# A nanobody interface on the flagellar protein FliT

This site on FliT from Comamonadaceae posed a mixed chemical problem: a loop bearing charged side chains and exposed backbone lay beside a helical surface of aromatic and aliphatic residues. A binder had to bury the oily surface while finding partners for the polar groups. All structures and outcomes here were computed, and none was measured in an experiment.

Target sequence: MPEADLVAIAAHLHVLLRRNAGRVTDTEWMAVNVEYAQAIIAFARQHAERNPAADLLEWAGKLEQAWLDHLNREQRVPLVQRASDMLRQRVEAKKYIGSLR

Starting nanobody: QVQLQESGGGLVQAGGSLKLSCTASGLTFSVYSMGWFRQIARKKREFVASISPRGGRTNYLDSVKGRFIISRDDAKNTLYLQMNSLKPEDTAVYYCAADLFVDEPFSERPDVYWGQGTQVTVSS

A model of the two together, with the target as the first chain:
């Protein structure tokens, strides 16, 4: 079961992407697969660079943070190790989970 | 810098077989829907087959169903099209496509990635 906040944020971003870019995402997949979510977030940010959309950027950021918080809650592995793994996959995204200082 | 590179095209006699490959780089292959399209000179690009992320759902153009088999190997970042019982009508340039989104069909949108194409020629 995906977490309720991940589902709600993914659903909102889905609507915004449909309105702003005319593309339909897999909302459930966005809430259960971090790799898919990362690809959608990257698309939203690239689209916003050419077609200003503050709400799209806001909700892409919310999805990113919700995923970071989710991964932090699931894992007992030190955040540095998890952040290093995600950092290799994420261009320019915040890669530390939770409140890593 | 996403790149899709097709290979495996060539000349084959009617009734023969070919297997096309498309190797992808610069993207997380496993989360993309992948497809094959073909184009005959002076005509629009035609859908041939598609496969969902991780391979759970496939779709085929009616005229190739039962003869063509789409598959993917996510570990190798490679999409395949096994083409059997080839007919002269299958002669075309075949293109690989990658689409992050689920709206149908693969459209000529700037966010759909396309390969350069590989020629398949089926002689009678």
């Amino acid at each position: 079961m995906p977490e309720a906040d991940l589902v709600a944020i993914a659903a909102h971003l889905h609507v915004l992407l449909r309105r702003n870019a005319g593309r339909v995402t897999d909302t459930e997949w966005m809430a259960v697969n971090v790799e898919y979510a990362q690809a959608i977030i990257a698309f939203a940010r690239q689209h916003a660079e050419r077609n200003p959309a503050a709400d799209l950027l806001e909700w892409a950021g919310k999805l990113e943070q919700a995923w970071l918080d989710h991964l932090n809650r699931e894992q007992r592995v030190p955040l540095v190790q998890r952040a290093s793994d995600m950092l290799r996959q994420r261009v320019e995204a915040k890669k530390y989970i939770g409140s890593l200082r | 810098q996403v790149q899709l590179q097709e290979s495996g095209g060539g000349l084959v006699q009617a009734g023969g077989s070919l297997k096309l490959s498309c190797t992808a780089s610069g993207l997380t292959f496993s989360v993309y829907s992948m497809g094959w399209f073909r184009q005959i000179a002076r005509k629009k690009r035609e859908f041939v087959a598609s496969i969902s992320p991780r391979g759970g759902r496939t779709n085929y153009l009616d005229s190739v169903k039962g003869r063509f088999i789409i598959s993917r190997d996510d570990a190798k970042n490679t999409l395949y099209l096994q083409m059997n019982s080839l007919k002269p009508e299958d002669t075309a340039v075949y293109y690989c496509a990658a689409d992050l989104f689920v709206d149908e069909p693969f459209s000529e949108r700037p966010d759909v990635y396309w390969g350069q194409g590989t020629q398949v020629t089926v002689s009678s």

Numbering runs sequentially along each chain, without an antibody scheme. Residues belong to the binder unless marked as the target's or FliT's. Each step was compared with the parent sequence, the best design up to then, and its replacements were kept only if predicted binding improved.

## CDR3 and the target's arginine loop

Step 1 combined p.Val102Ile, p.Asp103Ile and p.Arg109Asp, and predicted binding was greatly reduced. Ile102 kept the backbone hydrogen bond to FliT Val24, and Asp109 turned a like-charge encounter with FliT Arg23 into a salt bridge. However, Ile103 lost the aspartate's bonds to that arginine and to the backbone of FliT Val24. The binder shifted, and Asp99 also lost its salt bridge. The new charge pair apparently could not compensate.

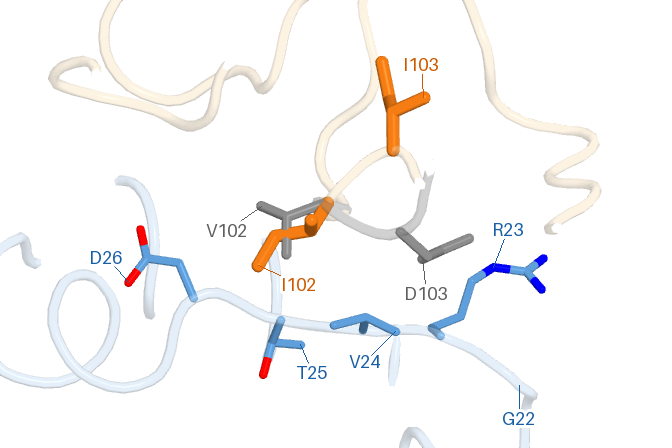
Replacements p.Val102Ile and p.Asp103Ile by FliT Arg23 and Val24, with old side chains gray, new ones orange and target residues blue. The close-ups each come from a single predicted structure, whose polar contacts are dashed; some don't hold up in repeat predictions, and the text doesn't count them.

Step 2, with p.Asp99Asn, p.Leu100Glu and p.Asp103Ser, sharply reduced predicted binding and left no reliable docking arrangement. Both aspartates had paired with FliT Arg23, while Leu100 had rested against FliT Tyr36, Ala39 and Ile40. Removing charge near the arginine and adding it at an oily patch were both plausible causes.

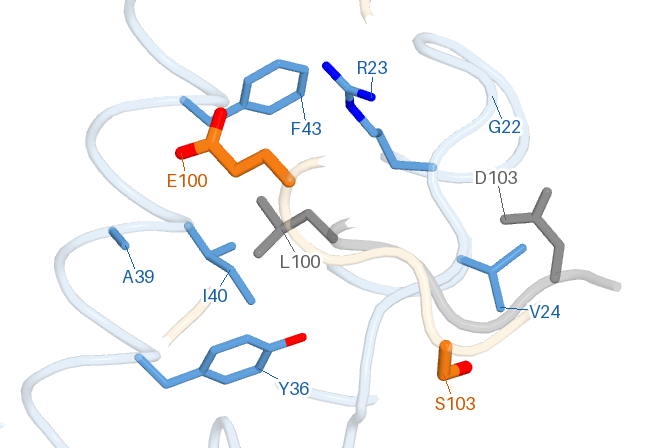
Replacements p.Leu100Glu and p.Asp103Ser near FliT Arg23, Tyr36 and Ile40.

## The tryptophan rim and the helical face

Step 3 introduced p.Arg54Tyr and p.Val112Ile, which improved predicted binding and gave the next parent sequence. In CDR2, Tyr54 retained the arginine's contact with FliT Trp29 and added a hydrogen bond to FliT Asn33. Ile112 made no lasting contact, where valine had only grazed FliT Arg23. The tyrosine was the likelier contributor, though it was not tested alone.

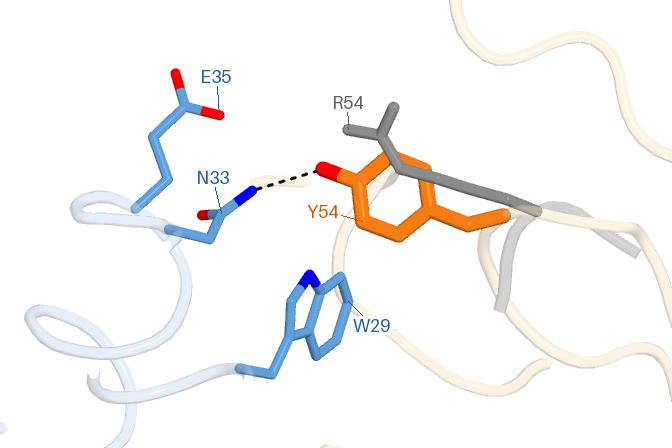
Replacement p.Arg54Tyr beside FliT Trp29 and Asn33.

In step 4, p.Val102Pro, p.Glu108Gly and p.Asp111Glu brought a large reduction in predicted binding, with no dependable placement. Proline has no amide hydrogen and restricts the backbone, so it may have disrupted the pairing of position 102 with FliT Val24. Asp111 had engaged FliT Arg23 and Phe43, whereas Glu108 had lacked a steady partner.

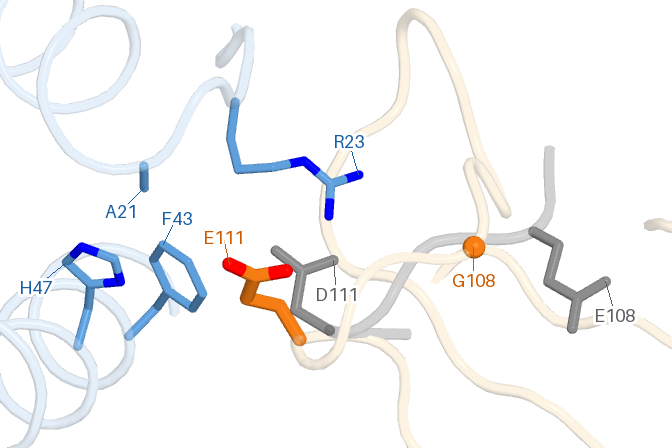
Replacements p.Asp111Glu and p.Glu108Gly near FliT Arg23 and Phe43.

Step 5 tried p.Thr28His, p.Asp99Thr and p.Leu100Phe. Predicted binding was much reduced, and the complex was uncertain. Thr28 in CDR1 had touched FliT Glu35. Threonine at 99 could not form the salt bridge to FliT Arg23, and phenylalanine may have been too bulky for the leucine's place on the helix.

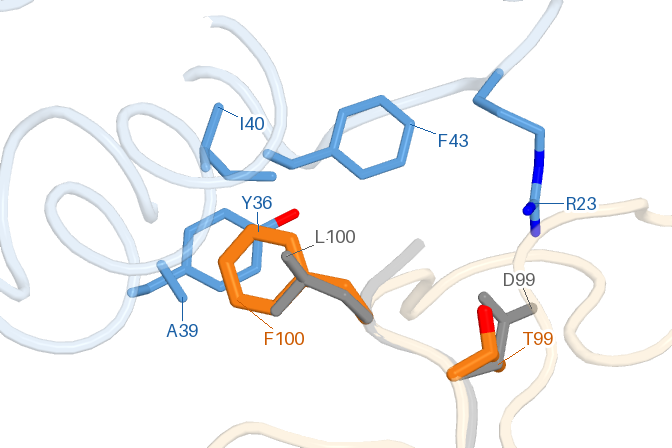
Replacements p.Leu100Phe and p.Asp99Thr near FliT Arg23 and Tyr36, with the variant laid onto the parent's pose.

For step 6, p.Thr28Ala, p.Val31Ala and p.Phe101His reduced predicted binding severely, leaving the binder without a settled position. The alanines trimmed side chains that had met FliT Glu35 and, for Val31, Trp29 and Tyr36 too. Phe101 had spanned FliT Arg23, Val24, Thr25, Ile40 and Phe43, a partly oily pocket that probably suited the smaller, polar histidine less well.

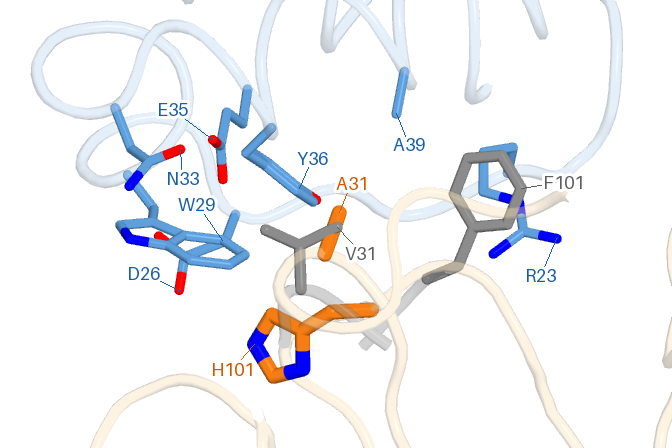
Replacements p.Phe101His and p.Val31Ala with FliT Arg23, Trp29 and Tyr36.

Step 7 brought together p.Thr28Asp, p.Phe101Tyr and p.Asp103Gly; predicted binding was heavily reduced and docking was unresolved. Aspartate at 28 risked repulsion from FliT Glu35, tyrosine added a hydroxyl to the phenylalanine's pocket, and glycine removed a carboxylate that had held the target loop. Their effects could not be separated.

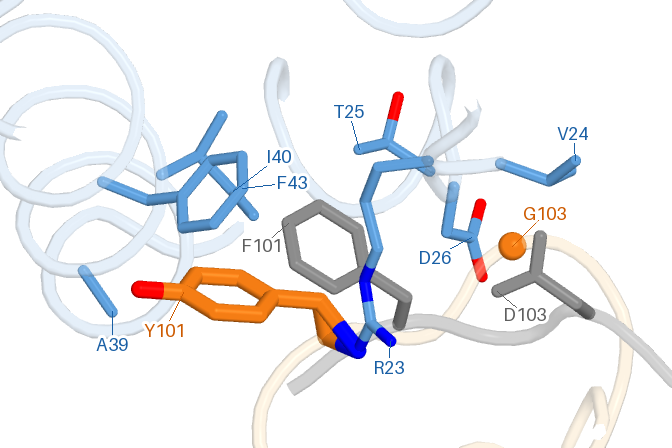
Replacements p.Phe101Tyr and p.Asp103Gly near FliT Arg23, Ile40 and Phe43.

## CDR2, CDR1 and the loop backbone

With p.Pro53Tyr, p.Tyr54Lys and p.Gly56Asp in step 8, predicted binding was improved, and the variant became the parent sequence. Tyr53 kept proline's contact with FliT Trp29 and hydrogen-bonded to FliT Asp26. Lys54 stayed against the tryptophan but gave up the bond to FliT Asn33, which was evidently dispensable. Position 56 remained out of contact.

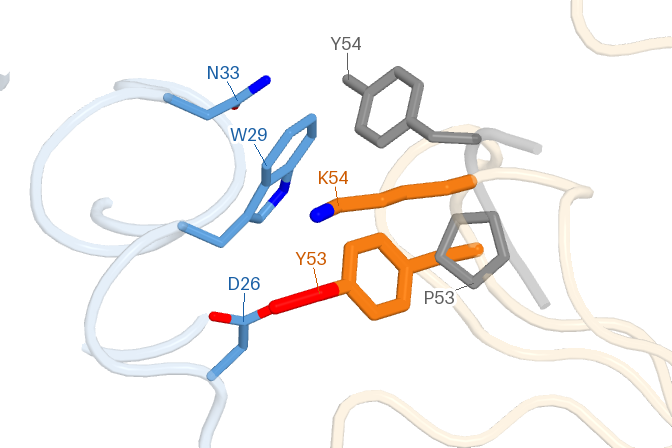
Replacements p.Tyr54Lys and p.Pro53Tyr by FliT Asp26, Trp29 and Asn33.

Step 9 made p.Val31Ile, p.Leu100Met and p.Val102Gly, and predicted binding was strongly reduced, with no trustworthy complex. Isoleucine and methionine preserved hydrophobicity but changed the shapes presented to the helix around FliT Tyr36. Glycine removed the side chain that had lain along FliT Val24 to Asp26, and may have loosened CDR3.

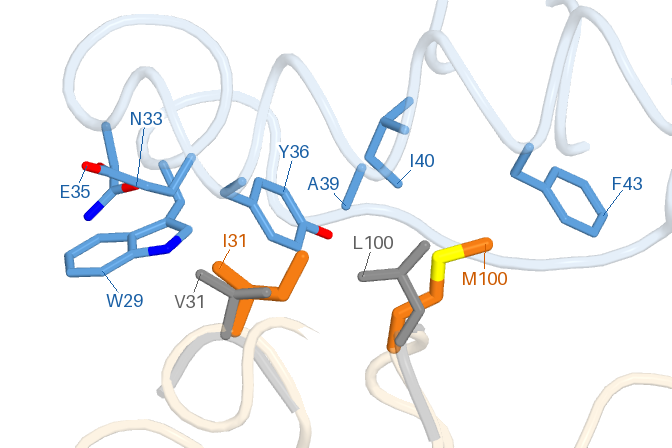
Replacements p.Leu100Met and p.Val31Ile near FliT Tyr36 and Ile40, with the variant superposed on the parent's pose.

Step 10 consisted of p.Tyr53Ala, p.Pro105Met and p.Phe106Leu. Predicted binding was improved, so these were carried forward. Ala53 lost the hydrogen bond to FliT Asp26 but still touched FliT Trp29, and Val31 regained a contact with that ring that had lapsed in step 8. Positions 105 and 106 had no steady target contact before or after. The contacts did not clearly explain the gain.

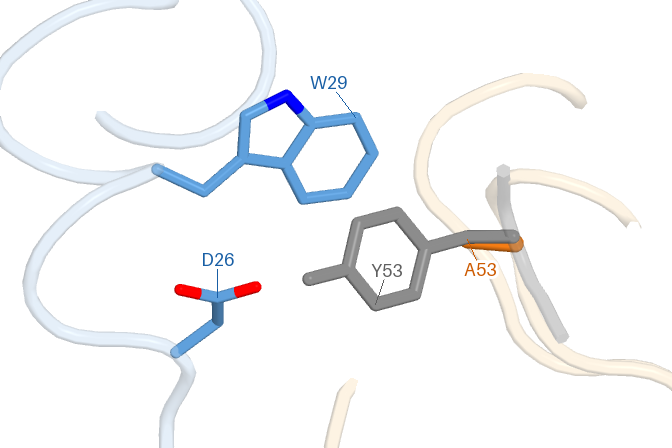
Replacement p.Tyr53Ala next to FliT Asp26 and Trp29.

In step 11, p.Val31Tyr, p.Val102Pro and p.Asp103Arg greatly reduced predicted binding, and no convincing arrangement emerged. Arginine put a positive charge where aspartate had paired with FliT Arg23. Proline again threatened the backbone bond, and tyrosine may have crowded the valine's place among FliT Trp29, Glu35 and Tyr36.

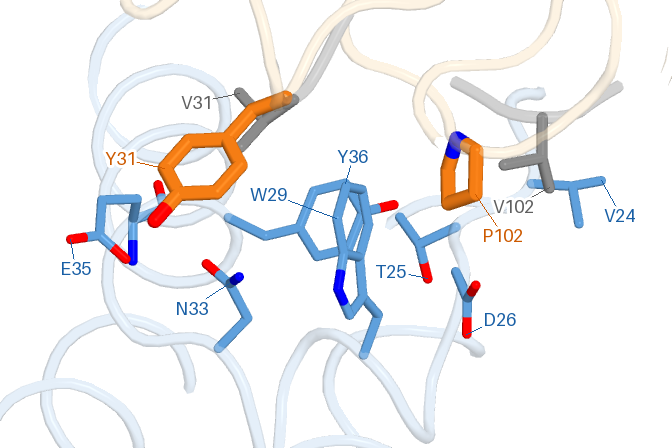
Replacements p.Val31Tyr and p.Val102Pro near FliT Val24, Trp29 and Tyr36, with the variant laid onto the parent's pose.

## The pocket between loop and helix

Step 12 paired p.Phe101Leu with p.Asp111Glu, for a large reduction in predicted binding. Glu111 preserved the aspartate's contacts, but Leu101 touched only FliT Arg23 and no longer reached FliT Ile40 or Phe43. Asp103 also lost its salt bridge, and Leu100 left FliT Tyr36. This suggested that the phenyl ring had helped seat its neighbors.

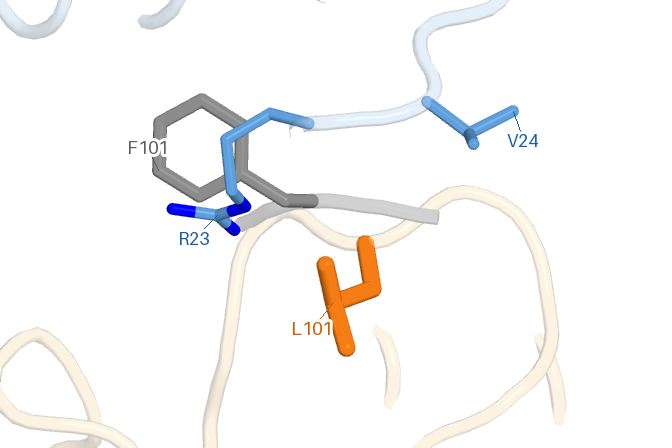
Replacement p.Phe101Leu by FliT Arg23 and Val24, with the old binder laid onto the new pose.

Predicted binding after p.Val31Ile, p.Phe101Val and p.Val102Pro in step 13 was much reduced, and the binder could not be placed with confidence. Valine was probably too short to bridge the target's loop and helix, while proline altered the adjacent backbone pairing. Any effect of Ile31 was obscured.

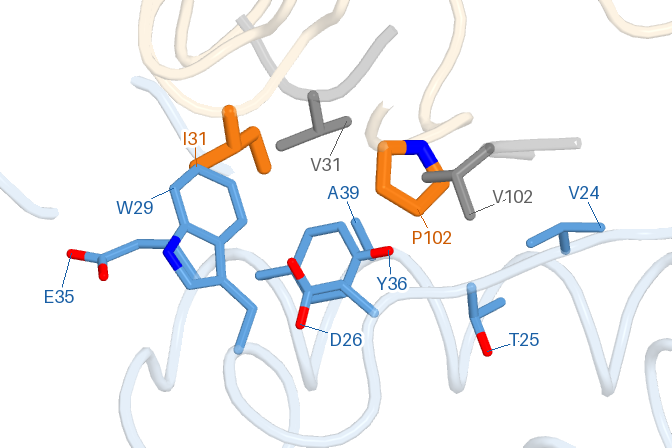
Replacements p.Val31Ile and p.Val102Pro near FliT Val24, Trp29 and Tyr36.

Step 14, p.Phe101Ile with p.Asp103Glu, reduced predicted binding steeply. Like leucine, Ile101 retained only the contact with FliT Arg23. Glu103 merely brushed FliT Val24, without the aspartate's salt bridge or hydrogen bond. Conserving hydrophobicity and charge was insufficient, which pointed to a need for particular shapes and lengths.

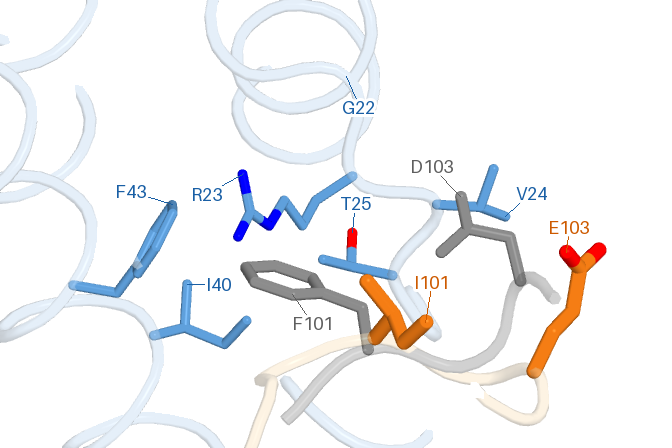
Replacements p.Phe101Ile and p.Asp103Glu among FliT Arg23, Val24, Ile40 and Phe43.

## The loop backbone and its flanks

Step 15 applied p.Lys54Arg, p.Val102Pro and p.Ser107Ala, and predicted binding was sharply reduced. Arg54 kept the contact with FliT Trp29 and the salt bridge that Lys54 by then made to FliT Asp26. Position 107 stayed clear of the target. Pro102 lost the backbone bond to FliT Val24, and Phe101 and Asp103 lost interactions with that residue too, making proline the likeliest cause.

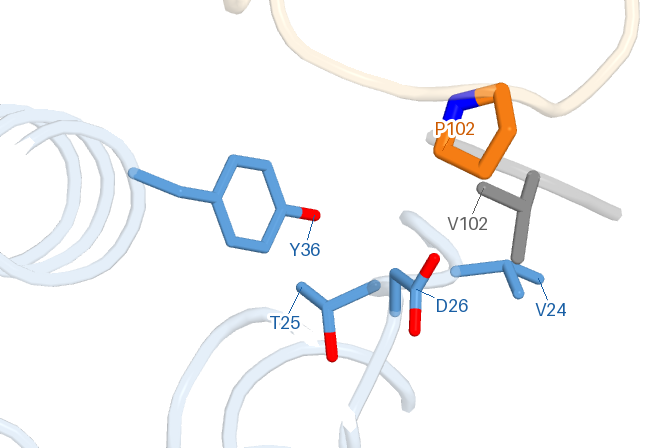
Replacement p.Val102Pro beside FliT Val24, Thr25 and Asp26.

Under p.Ser33Thr, p.Leu100Ala and p.Arg109Glu in step 16, predicted binding was greatly reduced. Position 33 remained out of contact. Ala100 exchanged the leucine's hydrophobic contacts for a backbone hydrogen bond to FliT Tyr36. Glu109 scarcely reached FliT Arg23, and Asp111 lost its salt bridge. New contacts from Tyr32 and Tyr113 to FliT Ala39 and Gln46, respectively, apparently did not offset these losses.

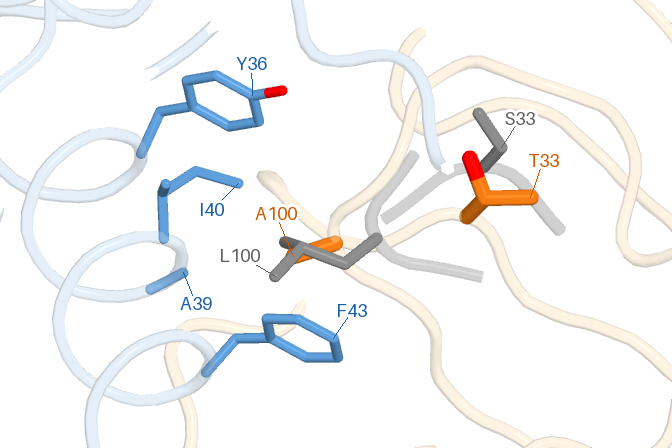
Replacements p.Leu100Ala and p.Ser33Thr near FliT Tyr36, Ala39 and Ile40.

Step 17 used p.Asp99Lys, p.Phe101Ile and p.Val102Tyr, leaving predicted binding severely reduced and the docking uncertain. Lysine reversed a charge that had complemented FliT Arg23, isoleucine again removed the pocket's ring, and tyrosine added bulk along the target loop. Any of these could have contributed.

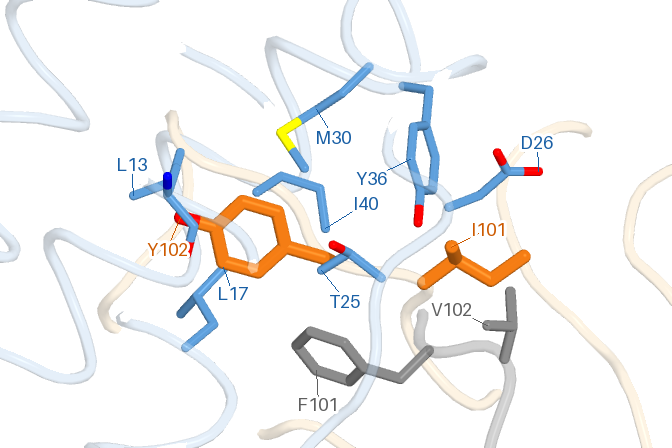
Replacements p.Phe101Ile and p.Val102Tyr near FliT Thr25, Tyr36 and Ile40, with the variant superposed on the parent's pose.

In step 18, p.Val31Ile, p.Val102Arg and p.Arg109Glu produced a large reduction in predicted binding. Ile31 matched the valine's contacts. Arg102 kept the backbone bond and formed a salt bridge with FliT Asp26, while Glu109 formed one with FliT Arg23. Yet Asp103 lost both its salt bridge and its hydrogen bond. As in step 1, new charge pairs did not appear to substitute for that aspartate's interactions.

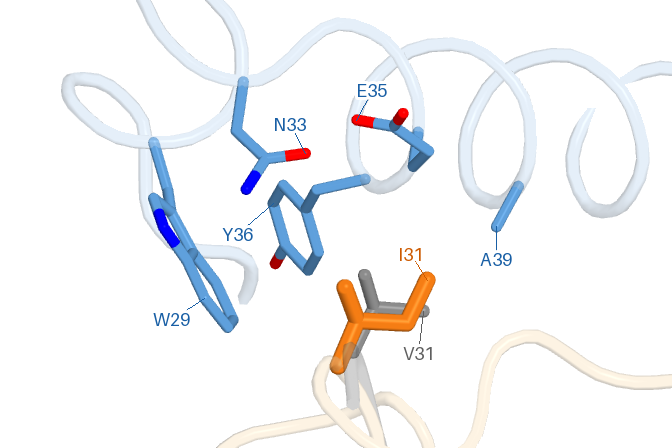
Replacement p.Val31Ile among FliT Trp29, Glu35 and Tyr36.

## The whole interface

The best design came from step 10, with a confidently modelled interface and predicted binding greatly improved over the start. It carried p.Pro53Ala, p.Arg54Lys, p.Gly56Asp, p.Pro105Met, p.Phe106Leu and p.Val112Ile.

Final nanobody: QVQLQESGGGLVQAGGSLKLSCTASGLTFSVYSMGWFRQIARKKREFVASISAKGDRTNYLDSVKGRFIISRDDAKNTLYLQMNSLKPEDTAVYYCAADLFVDEMLSERPDIYWGQGTQVTVSS

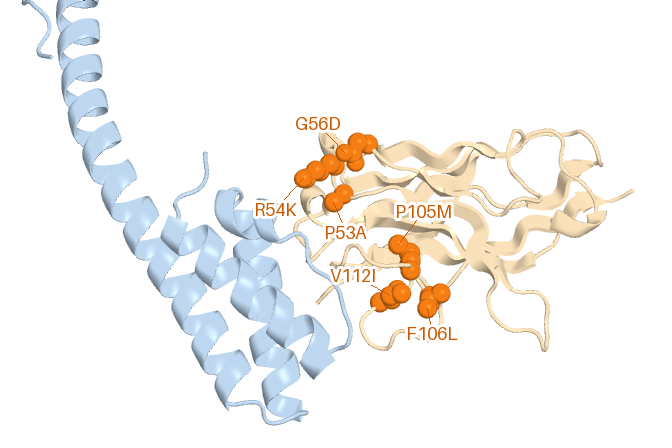
The final complex, with FliT pale blue, the binder pale orange and side chains that differ from the start as orange spheres.

The predictions favored a CDR3 that gripped the target's loop and helix together. This meant leucine at 100 against FliT Tyr36, Ala39 and Ile40, phenylalanine at 101 reaching FliT Ile40 and Phe43, and valine at 102 with its backbone paired to FliT Val24. Aspartates at 99, 103 and 111 surrounded FliT Arg23. At the rim, Thr28 met FliT Glu35, while Val31, Ala53 and Lys54 covered FliT Trp29, the lysine also pairing with FliT Asp26. The gains all came from changing CDR2 and residues with little or no target contact.

The predictions disfavored proline at 102, aliphatic or more polar substitutes at 101, any tested departure from leucine at 100, and loss of aspartate at 99 or 103. Designs with an acid at 109 also fared poorly, despite the nearby target arginine. Since replacements always came in groups, these preferences remained inferences about individual positions.